# Substitutions in a minibinder against a Thermonema CRISPR-associated protein

The starting design was a 64-residue minibinder, modelled with two helices and their neighbouring loops lying against a CRISPR-associated protein from Thermonema. All structures and binding outcomes described here were computed, and none was measured in an assay.

Target sequence, possibly a single domain of the protein: MSGQVYKKCLINLSNHPFEGWGEAQKQAAIREFGAVEDLPFPEIPPQWGIEEVNRLAEEMTQQIVERQPLALHLAGEFTFCYQLVKRLEAAGIRCVVATSRRMVQQLADNRKEVRFEFVRFRDYYSLK

Starting binder sequence: VIDYNLYDYGYDEEEAKRLVREARRFVAQYRGELTDAQLVAMLQSVMESYYPGLDAEVFRQFLQ

The two are predicted to dock like this:
Amino acid sequence: MSGQVYKKCLINLSNHPFEGWGEAQKQAAIREFGAVEDLPFPEIPPQWGIEEVNRLAEEMTQQIVERQPLALHLAGEFTFCYQLVKRLEAAGIRCVVATSRRMVQQLADNRKEVRFEFVRFRDYYSLK
Amino acid sequence: VIDYNLYDYGYDEEEAKRLVREARRFVAQYRGELTDAQLVAMLQSVMESYYPGLDAEVFRQFLQ
Repeated sequence: MSGQVYKKCLINLSNHPFEGWGEAQKQAAIREFGAVEDLPFPEIPPQWGIEEVNRLAEEMTQQIVERQPLALHLAGEFTFCYQLVKRLEAAGIRCVVATSRRMVQQLADNRKEVRFEFVRFRDYYSLK
Repeated sequence: VIDYNLYDYGYDEEEAKRLVREARRFVAQYRGELTDAQLVAMLQSVMESYYPGLDAEVFRQFLQ
């Protein structure tokens, strides 16, 4: 048994490394979770069936549970994300996604500029 | 159908097409295990990292 005081950490399981996040998102993650640790999203080949996806999700779940993070930020392929969320929430680990507001600004020559403004980390889904 | 809507919001067309395919594969795989409401909630959660702020009605179209 580790007897450690909590390791504050958000695991970022996505292909968007923490270094590249917007400043508001970085600050919010530090404020809520203390630190961010990148974990690259694995390749999910399109020819894989359920058994391969589930095996990888099970292996990844074991790695994440061992690290005892406060939460997992998750973005990637749908079937793997579902399988991972199901397993991690059963193990008591939050899965979150960063949300943003779409901002449209009309420019002078009929151009539009679209920007995204970070809002918060939202919990994935509820099985209820 | 949804890839046309995403393109109208200034999203990358090739990424939108890929995400539509993945979303439809997800629905086909887990319909019956998950309710329609659970499917929509999961679709919305994953898609938020790519195309934020889409209404849940957009994702109900994948159930058809």

The binder's Phe26, Leu43, Val46 and Met47 gathered around target Phe78, while its Tyr30, Leu34 and Met42 lay against target Tyr82. Binder Glu33 and Glu48 formed salt bridges with target Lys86 and Arg122, respectively. Each variant was made from, and compared with, the working design, meaning the best binder up to that point.

## Glutamate in place of Gly10

Glutamate in place of Gly10 gave a predicted gain and was carried forward. Neither residue at this loop position made a stable contact with the target, and binder Phe26 lost its contact with target Thr79. The contacts did not explain the gain.

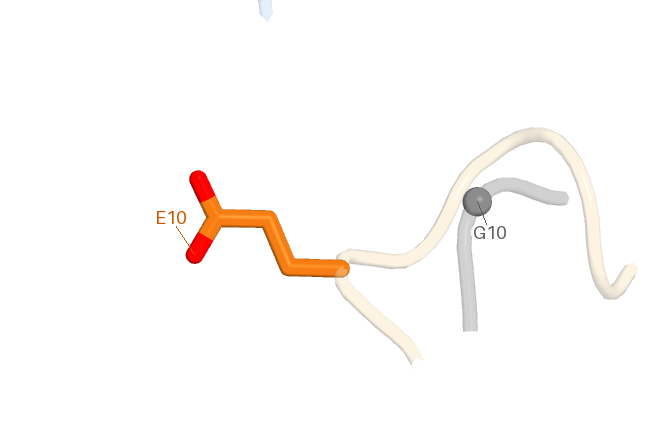
Glutamate (orange) in place of Gly10 (gray), with the old binder laid onto the new pose and no target residue (blue in other close-ups) near enough to draw. Only one of the repeated predictions is pictured each time, with dashes for its possible hydrogen bonds; only those that persist from model to model count as bonds in the text.

## Tryptophan in place of Ser45

Computed binding went down sharply with tryptophan in place of Ser45, and the variant was dropped. The serine, in helix 2, had rested against target Tyr124, whereas the variant could not be placed reliably on the target. The bulky indole probably had too little room there.

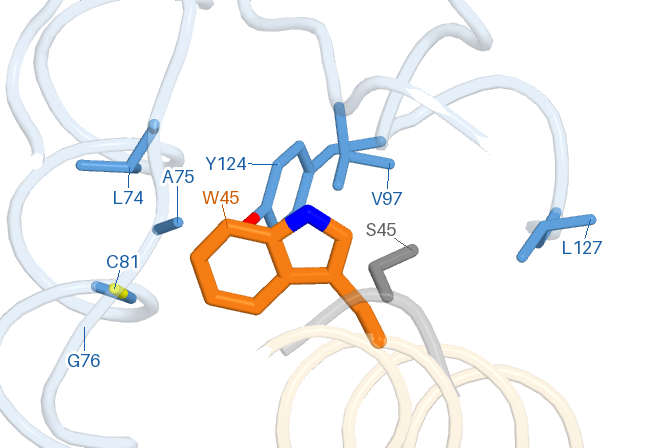
Tryptophan in place of Ser45, laid onto the earlier pose among target residues including Leu74, Cys81, Val97 and Tyr124.

## Asparagine in place of Leu54

Asparagine in place of Leu54 left predicted binding about level and was not kept. The loop leucine had no lasting partner, while asparagine hydrogen-bonded to target Arg102, as did the backbone of binder Pro52. Binder Gln38 and Ala41 also settled against target Tyr125. These additions may have been offset by losses, since binder Tyr9 left target Phe116 and binder Arg25 lost its hydrogen bond to the backbone of target Trp48.

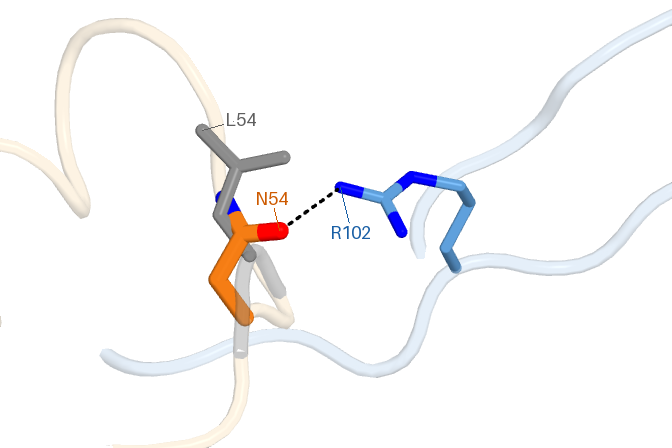
Asparagine in place of Leu54, with target Arg102.

## Arginine in place of Asn5 and leucine in place of Gln29

With arginine in place of Asn5 and leucine in place of Gln29, the variant outperformed the working design in silico, and both substitutions were kept. Loop position 5 had no regular target contact before or after. In helix 1, Gln29 had grazed target Ile50, and leucine brushed target Thr79 instead. Binder Arg25 lost its hydrogen bond to the backbone of target Trp48. Leucine may have suited this partly nonpolar edge, but neither substitution was tested alone.

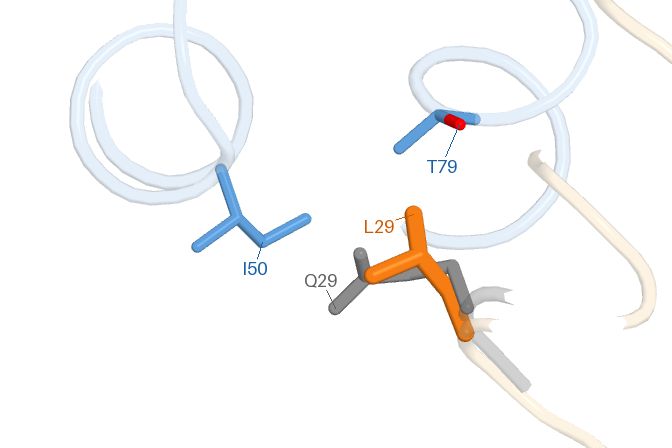
Leucine in place of Gln29, with target Ile50 and Thr79.

## Glutamate in place of Ala37

Glutamate in place of Ala37 was roughly neutral by the score, so alanine stayed. Neither side chain at this helix 2 position engaged the target consistently, which fitted the lack of effect.

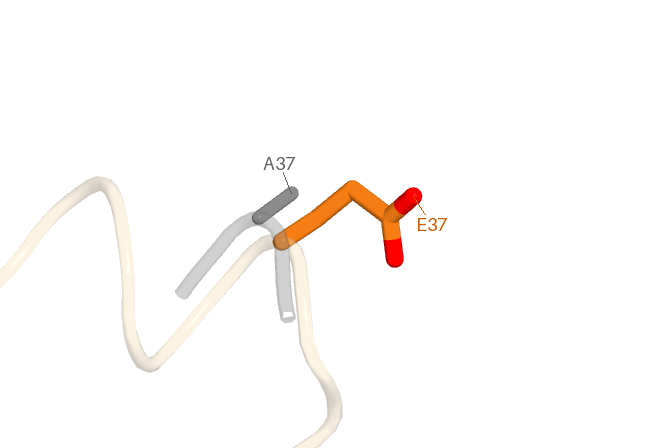
Glutamate in place of Ala37, with no target residue close enough to draw.

## Valine in place of Leu6 and glutamate in place of Ala37

Computed binding hardly moved with valine in place of Leu6 and glutamate in place of Ala37, and neither was adopted. Both positions lacked a stable target contact before and after. The backbone of binder Pro52 gained a hydrogen bond to target Arg102, without evident benefit.

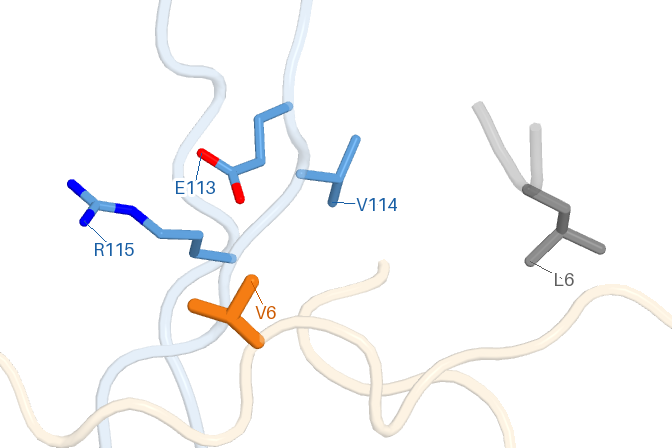
Valine in place of Leu6 near target Glu113, Val114 and Arg115, with the old binder laid onto the new pose.

## Phenylalanine in place of Met47

Phenylalanine in place of Met47 brought a predicted loss and was set aside. Both side chains reached from helix 2 to target Phe78, so the partner was unchanged. Flexible methionine may have fitted around that ring more easily than a second rigid ring could.

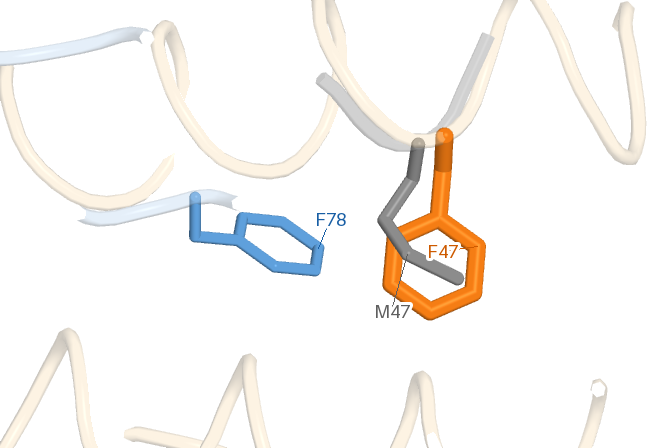
Phenylalanine in place of Met47, beside target Phe78.

## Alanine in place of Ser49 and serine in place of Asp55

The variant with alanine in place of Ser49 and serine in place of Asp55 was inferior by the score and was discarded. Position 49, in helix 2, touched target Ala75 lightly with either side chain, and loop position 55 had no persistent partner in either form. The contacts offered no clear cause.

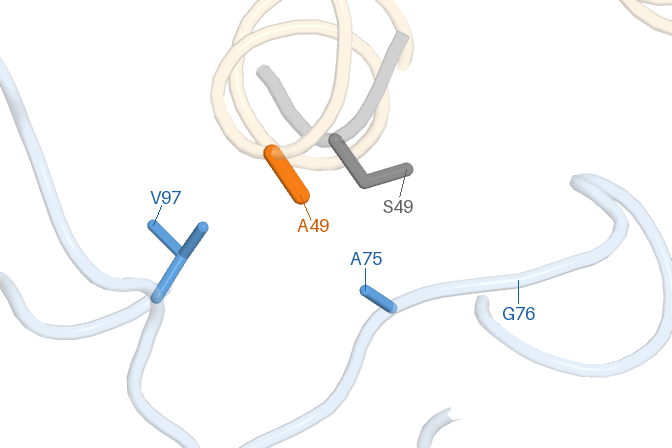
Alanine in place of Ser49, with target Ala75, Gly76 and Val97.

## Alanine in place of Ser49

On its own, alanine in place of Ser49 underperformed in silico, so serine remained. The light contact with target Ala75 persisted, binder Arg25 regained its hydrogen bond to the backbone of target Trp48, and binder Phe26 returned to target Thr79. Removing the hydroxyl was thus enough for a predicted loss in this design, although no contact showed why.

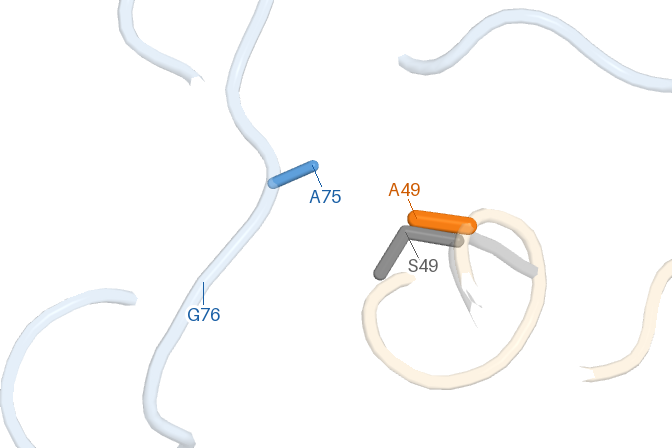
Alanine in place of Ser49, with target Ala75 and Gly76.

## Arginine in place of Glu33

Arginine in place of Glu33 was expected to hurt binding, according to the calculation, and was not retained. From helix 1, glutamate had leaned on and hydrogen-bonded to target Tyr82 and formed a salt bridge with target Lys86. Arginine kept none of this and only skimmed target Ile50. Reversing the charge near a lysine probably cost more than was recovered by renewed contacts of binder Arg25 with target Trp48 and binder Phe26 with target Thr79.

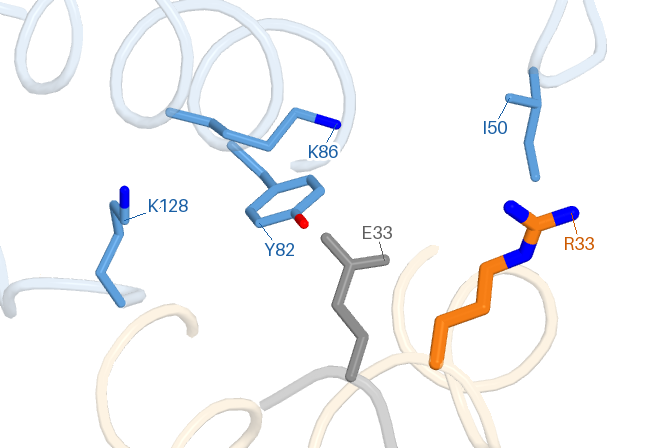
Arginine in place of Glu33, with target Ile50, Tyr82, Lys86 and Lys128.

## Leucine in place of Gln38

Leucine in place of Gln38 produced a large predicted loss and was dropped. The glutamine, in helix 2, had made only glancing contact with target Tyr125, Ser126 and Leu127, yet the variant had no dependable binding position. A polar side chain may be preferred here, but such light contacts did not account for the size of the loss.

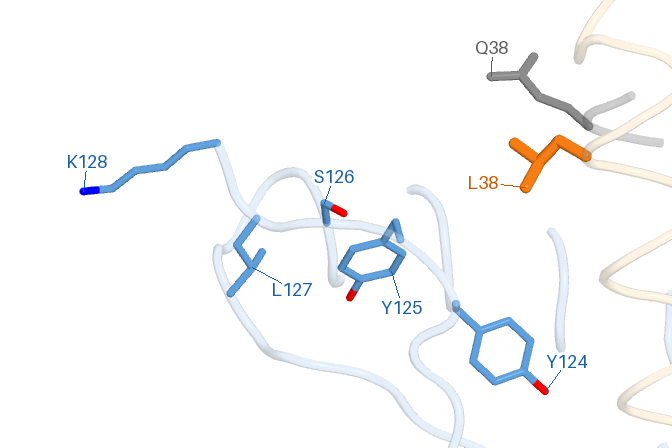
Leucine in place of Gln38, beside the target stretch from Tyr124 to Lys128.

## Glutamine in place of Phe26 and valine in place of Glu33

With glutamine in place of Phe26 and valine in place of Glu33, computed binding went down steeply, and the working design stood. Phe26 had lain against target Phe78 and Tyr82, while Glu33 had engaged target Tyr82 and Lys86. No trustworthy arrangement of the new complex emerged. Removing an aromatic ring and a salt bridge together plausibly unseated helix 1, though their shares could not be separated.

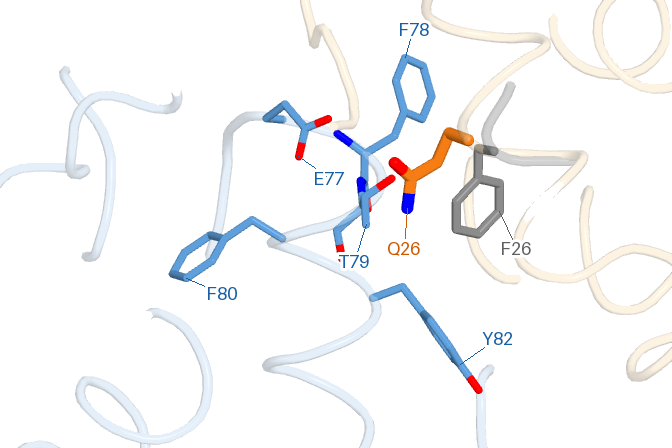
Glutamine in place of Phe26, laid onto the earlier pose near target residues including Phe78, Thr79 and Tyr82.

## Glutamate in place of Ala37 and alanine in place of Ser49

Glutamate in place of Ala37 combined with alanine in place of Ser49 underperformed in silico, and neither was kept. Position 37 still lacked a stable partner, position 49 still grazed target Ala75, and binder Phe26 regained target Thr79. The earlier single substitutions pointed to alanine at position 49 as the likely cause.

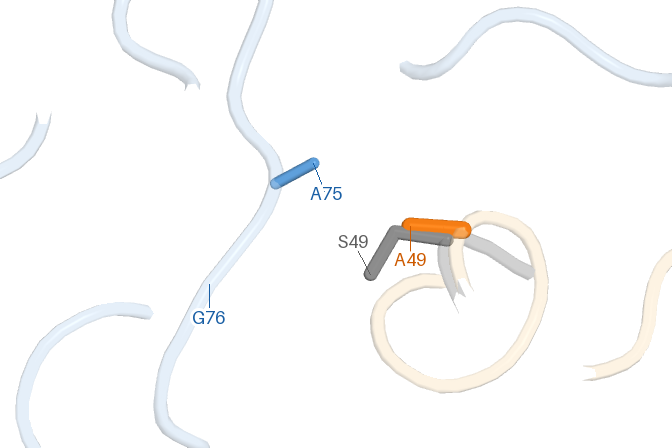
Alanine in place of Ser49, next to target Ala75 and Gly76.

## Glycine in place of Ala41 and isoleucine in place of Val46

The variant carrying glycine in place of Ala41 and isoleucine in place of Val46 was superior by the score and became the working design. Both positions lay in helix 2. Alanine had pressed against target Tyr125, which glycine only brushed, while isoleucine kept valine's contacts with target Phe78 and Cys81. Elsewhere, binder Leu19 reached target Phe78, binder Gln38 settled on target Tyr125, and binder Arg25 formed a salt bridge with target Glu77.

Isoleucine's extra carbon may have filled the hydrophobic site more fully, and glycine may have let the helix sit differently. Neither substitution could be credited alone.

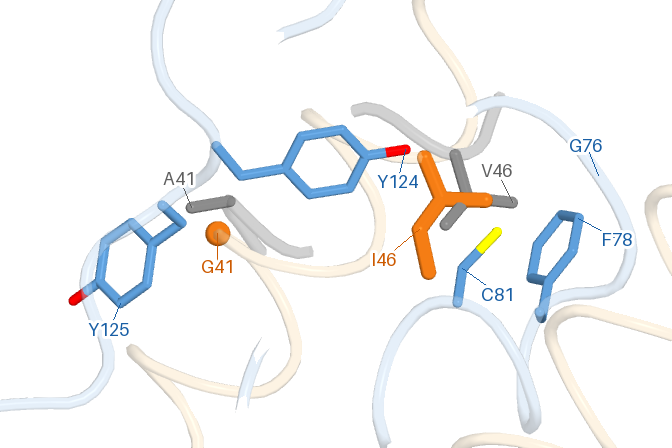
Isoleucine in place of Val46 and glycine in place of Ala41, with target Gly76, Phe78, Cys81, Tyr124 and Tyr125.

## Serine in place of Thr35 and alanine in place of Ser49

Predicted binding was essentially unchanged by serine in place of Thr35 and alanine in place of Ser49, and the pair was not adopted. Loop position 35 held no lasting contact either way. Ser49 had lightly touched target Leu74, Ala75 and Val97, and alanine no longer reached Leu74. The earlier penalty for alanine did not appear, perhaps because helix 2 had been altered or because serine at position 35 compensated.

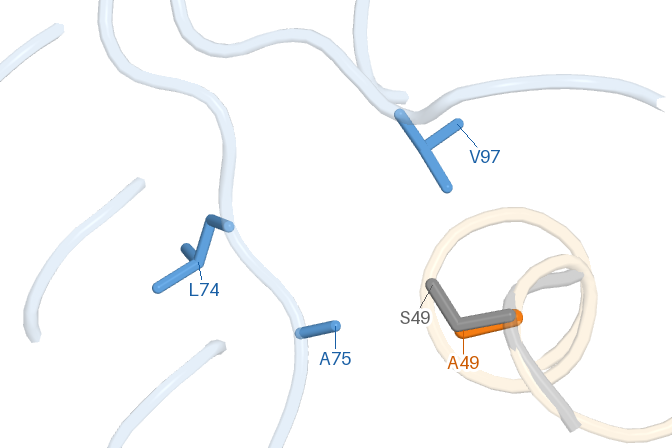
Alanine in place of Ser49, with target Leu74, Ala75 and Val97.

## Glutamate in place of Arg18 and of Ala37

Glutamate in place of both Arg18 and Ala37 came out about even in silico, leaving the working design as it was. Position 18, in helix 1, had no stable partner with either charge, and position 37 only skimmed target Tyr125 before and after. Both were probably too peripheral for charge to matter much.

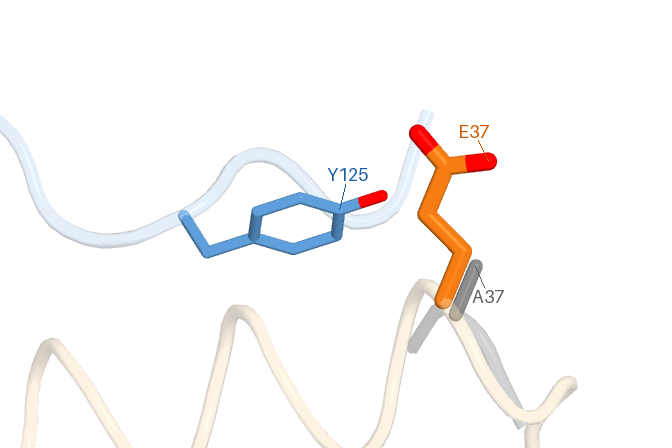
Glutamate in place of Ala37, with target Tyr125.

## Lysine in place of Arg25 and phenylalanine in place of Met47

Lysine in place of Arg25 with phenylalanine in place of Met47 was far inferior by the score, and neither was carried forward. Arginine had formed a salt bridge from helix 1 to target Glu77, whereas the shorter lysine found no steady partner despite having the same charge. Position 47 stayed against target Phe78. Phenylalanine there had already brought a predicted loss in an earlier design, and the broken salt bridge may have deepened it, but lysine was never tested alone.

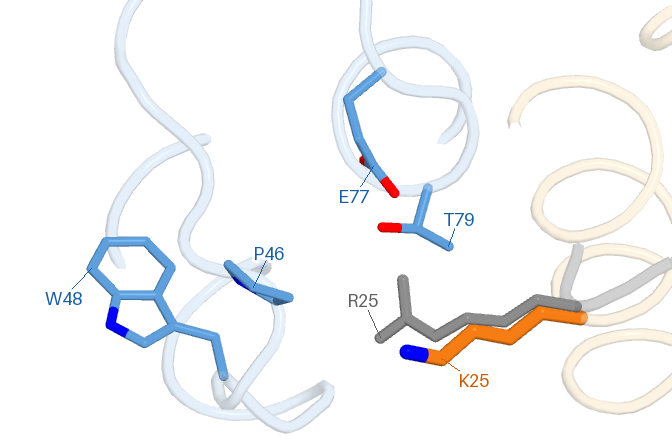
Lysine in place of Arg25, with target Pro46, Trp48, Glu77 and Thr79.

## The final design

The best design overall carried arginine in place of Asn5, glutamate in place of Gly10, leucine in place of Gln29, glycine in place of Ala41 and isoleucine in place of Val46. It far outperformed the starting design in silico, and its interface was predicted with confidence.

Final binder sequence: VIDYRLYDYEYDEEEAKRLVREARRFVALYRGELTDAQLVGMLQSIMESYYPGLDAEVFRQFLQ

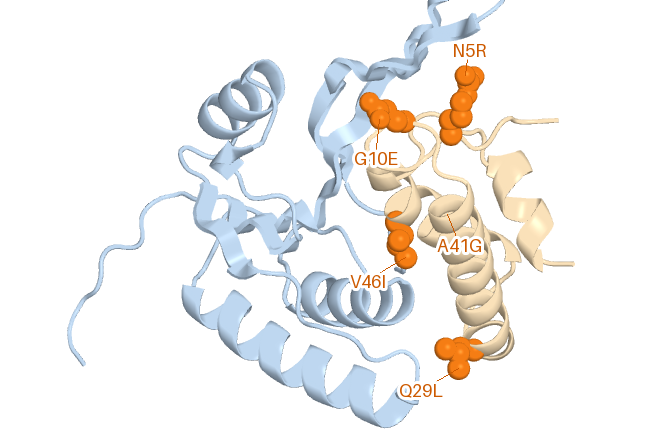
The whole final complex, with the target in pale blue, the binder in pale orange and side chains that differ from the start as orange spheres.

## What the target wanted from a binder

The predictions favored a hydrophobic face fitted around target Phe78 and Tyr82. Binder Leu19, Phe26, Leu43, Ile46 and Met47 surrounded the first ring, and binder Phe26, Tyr30, Leu34 and Met42 covered the second. Methionine was preferred to phenylalanine at position 47, and isoleucine at 46 was favored together with glycine at 41.

Around that face, the favored design paired opposite charges: binder Glu33 with target Lys86, binder Arg25 with target Glu77, and binder Glu48 with target Arg122. Binder Tyr50 hydrogen-bonded to the backbone of target Gly76, and binder Pro52 rested on target Ser100 and Phe116, though positions 48, 50 and 52 were never varied.

The predictions favored keeping the binder's small serine at 45 and polar glutamine at 38. Serine was also the safer choice at 49, while position 37 tolerated a negative charge. They argued against tryptophan at 45, leucine at 38 and arginine at 33, against replacing Phe26 and Glu33 together, and against pairing lysine at 25 with phenylalanine at 47.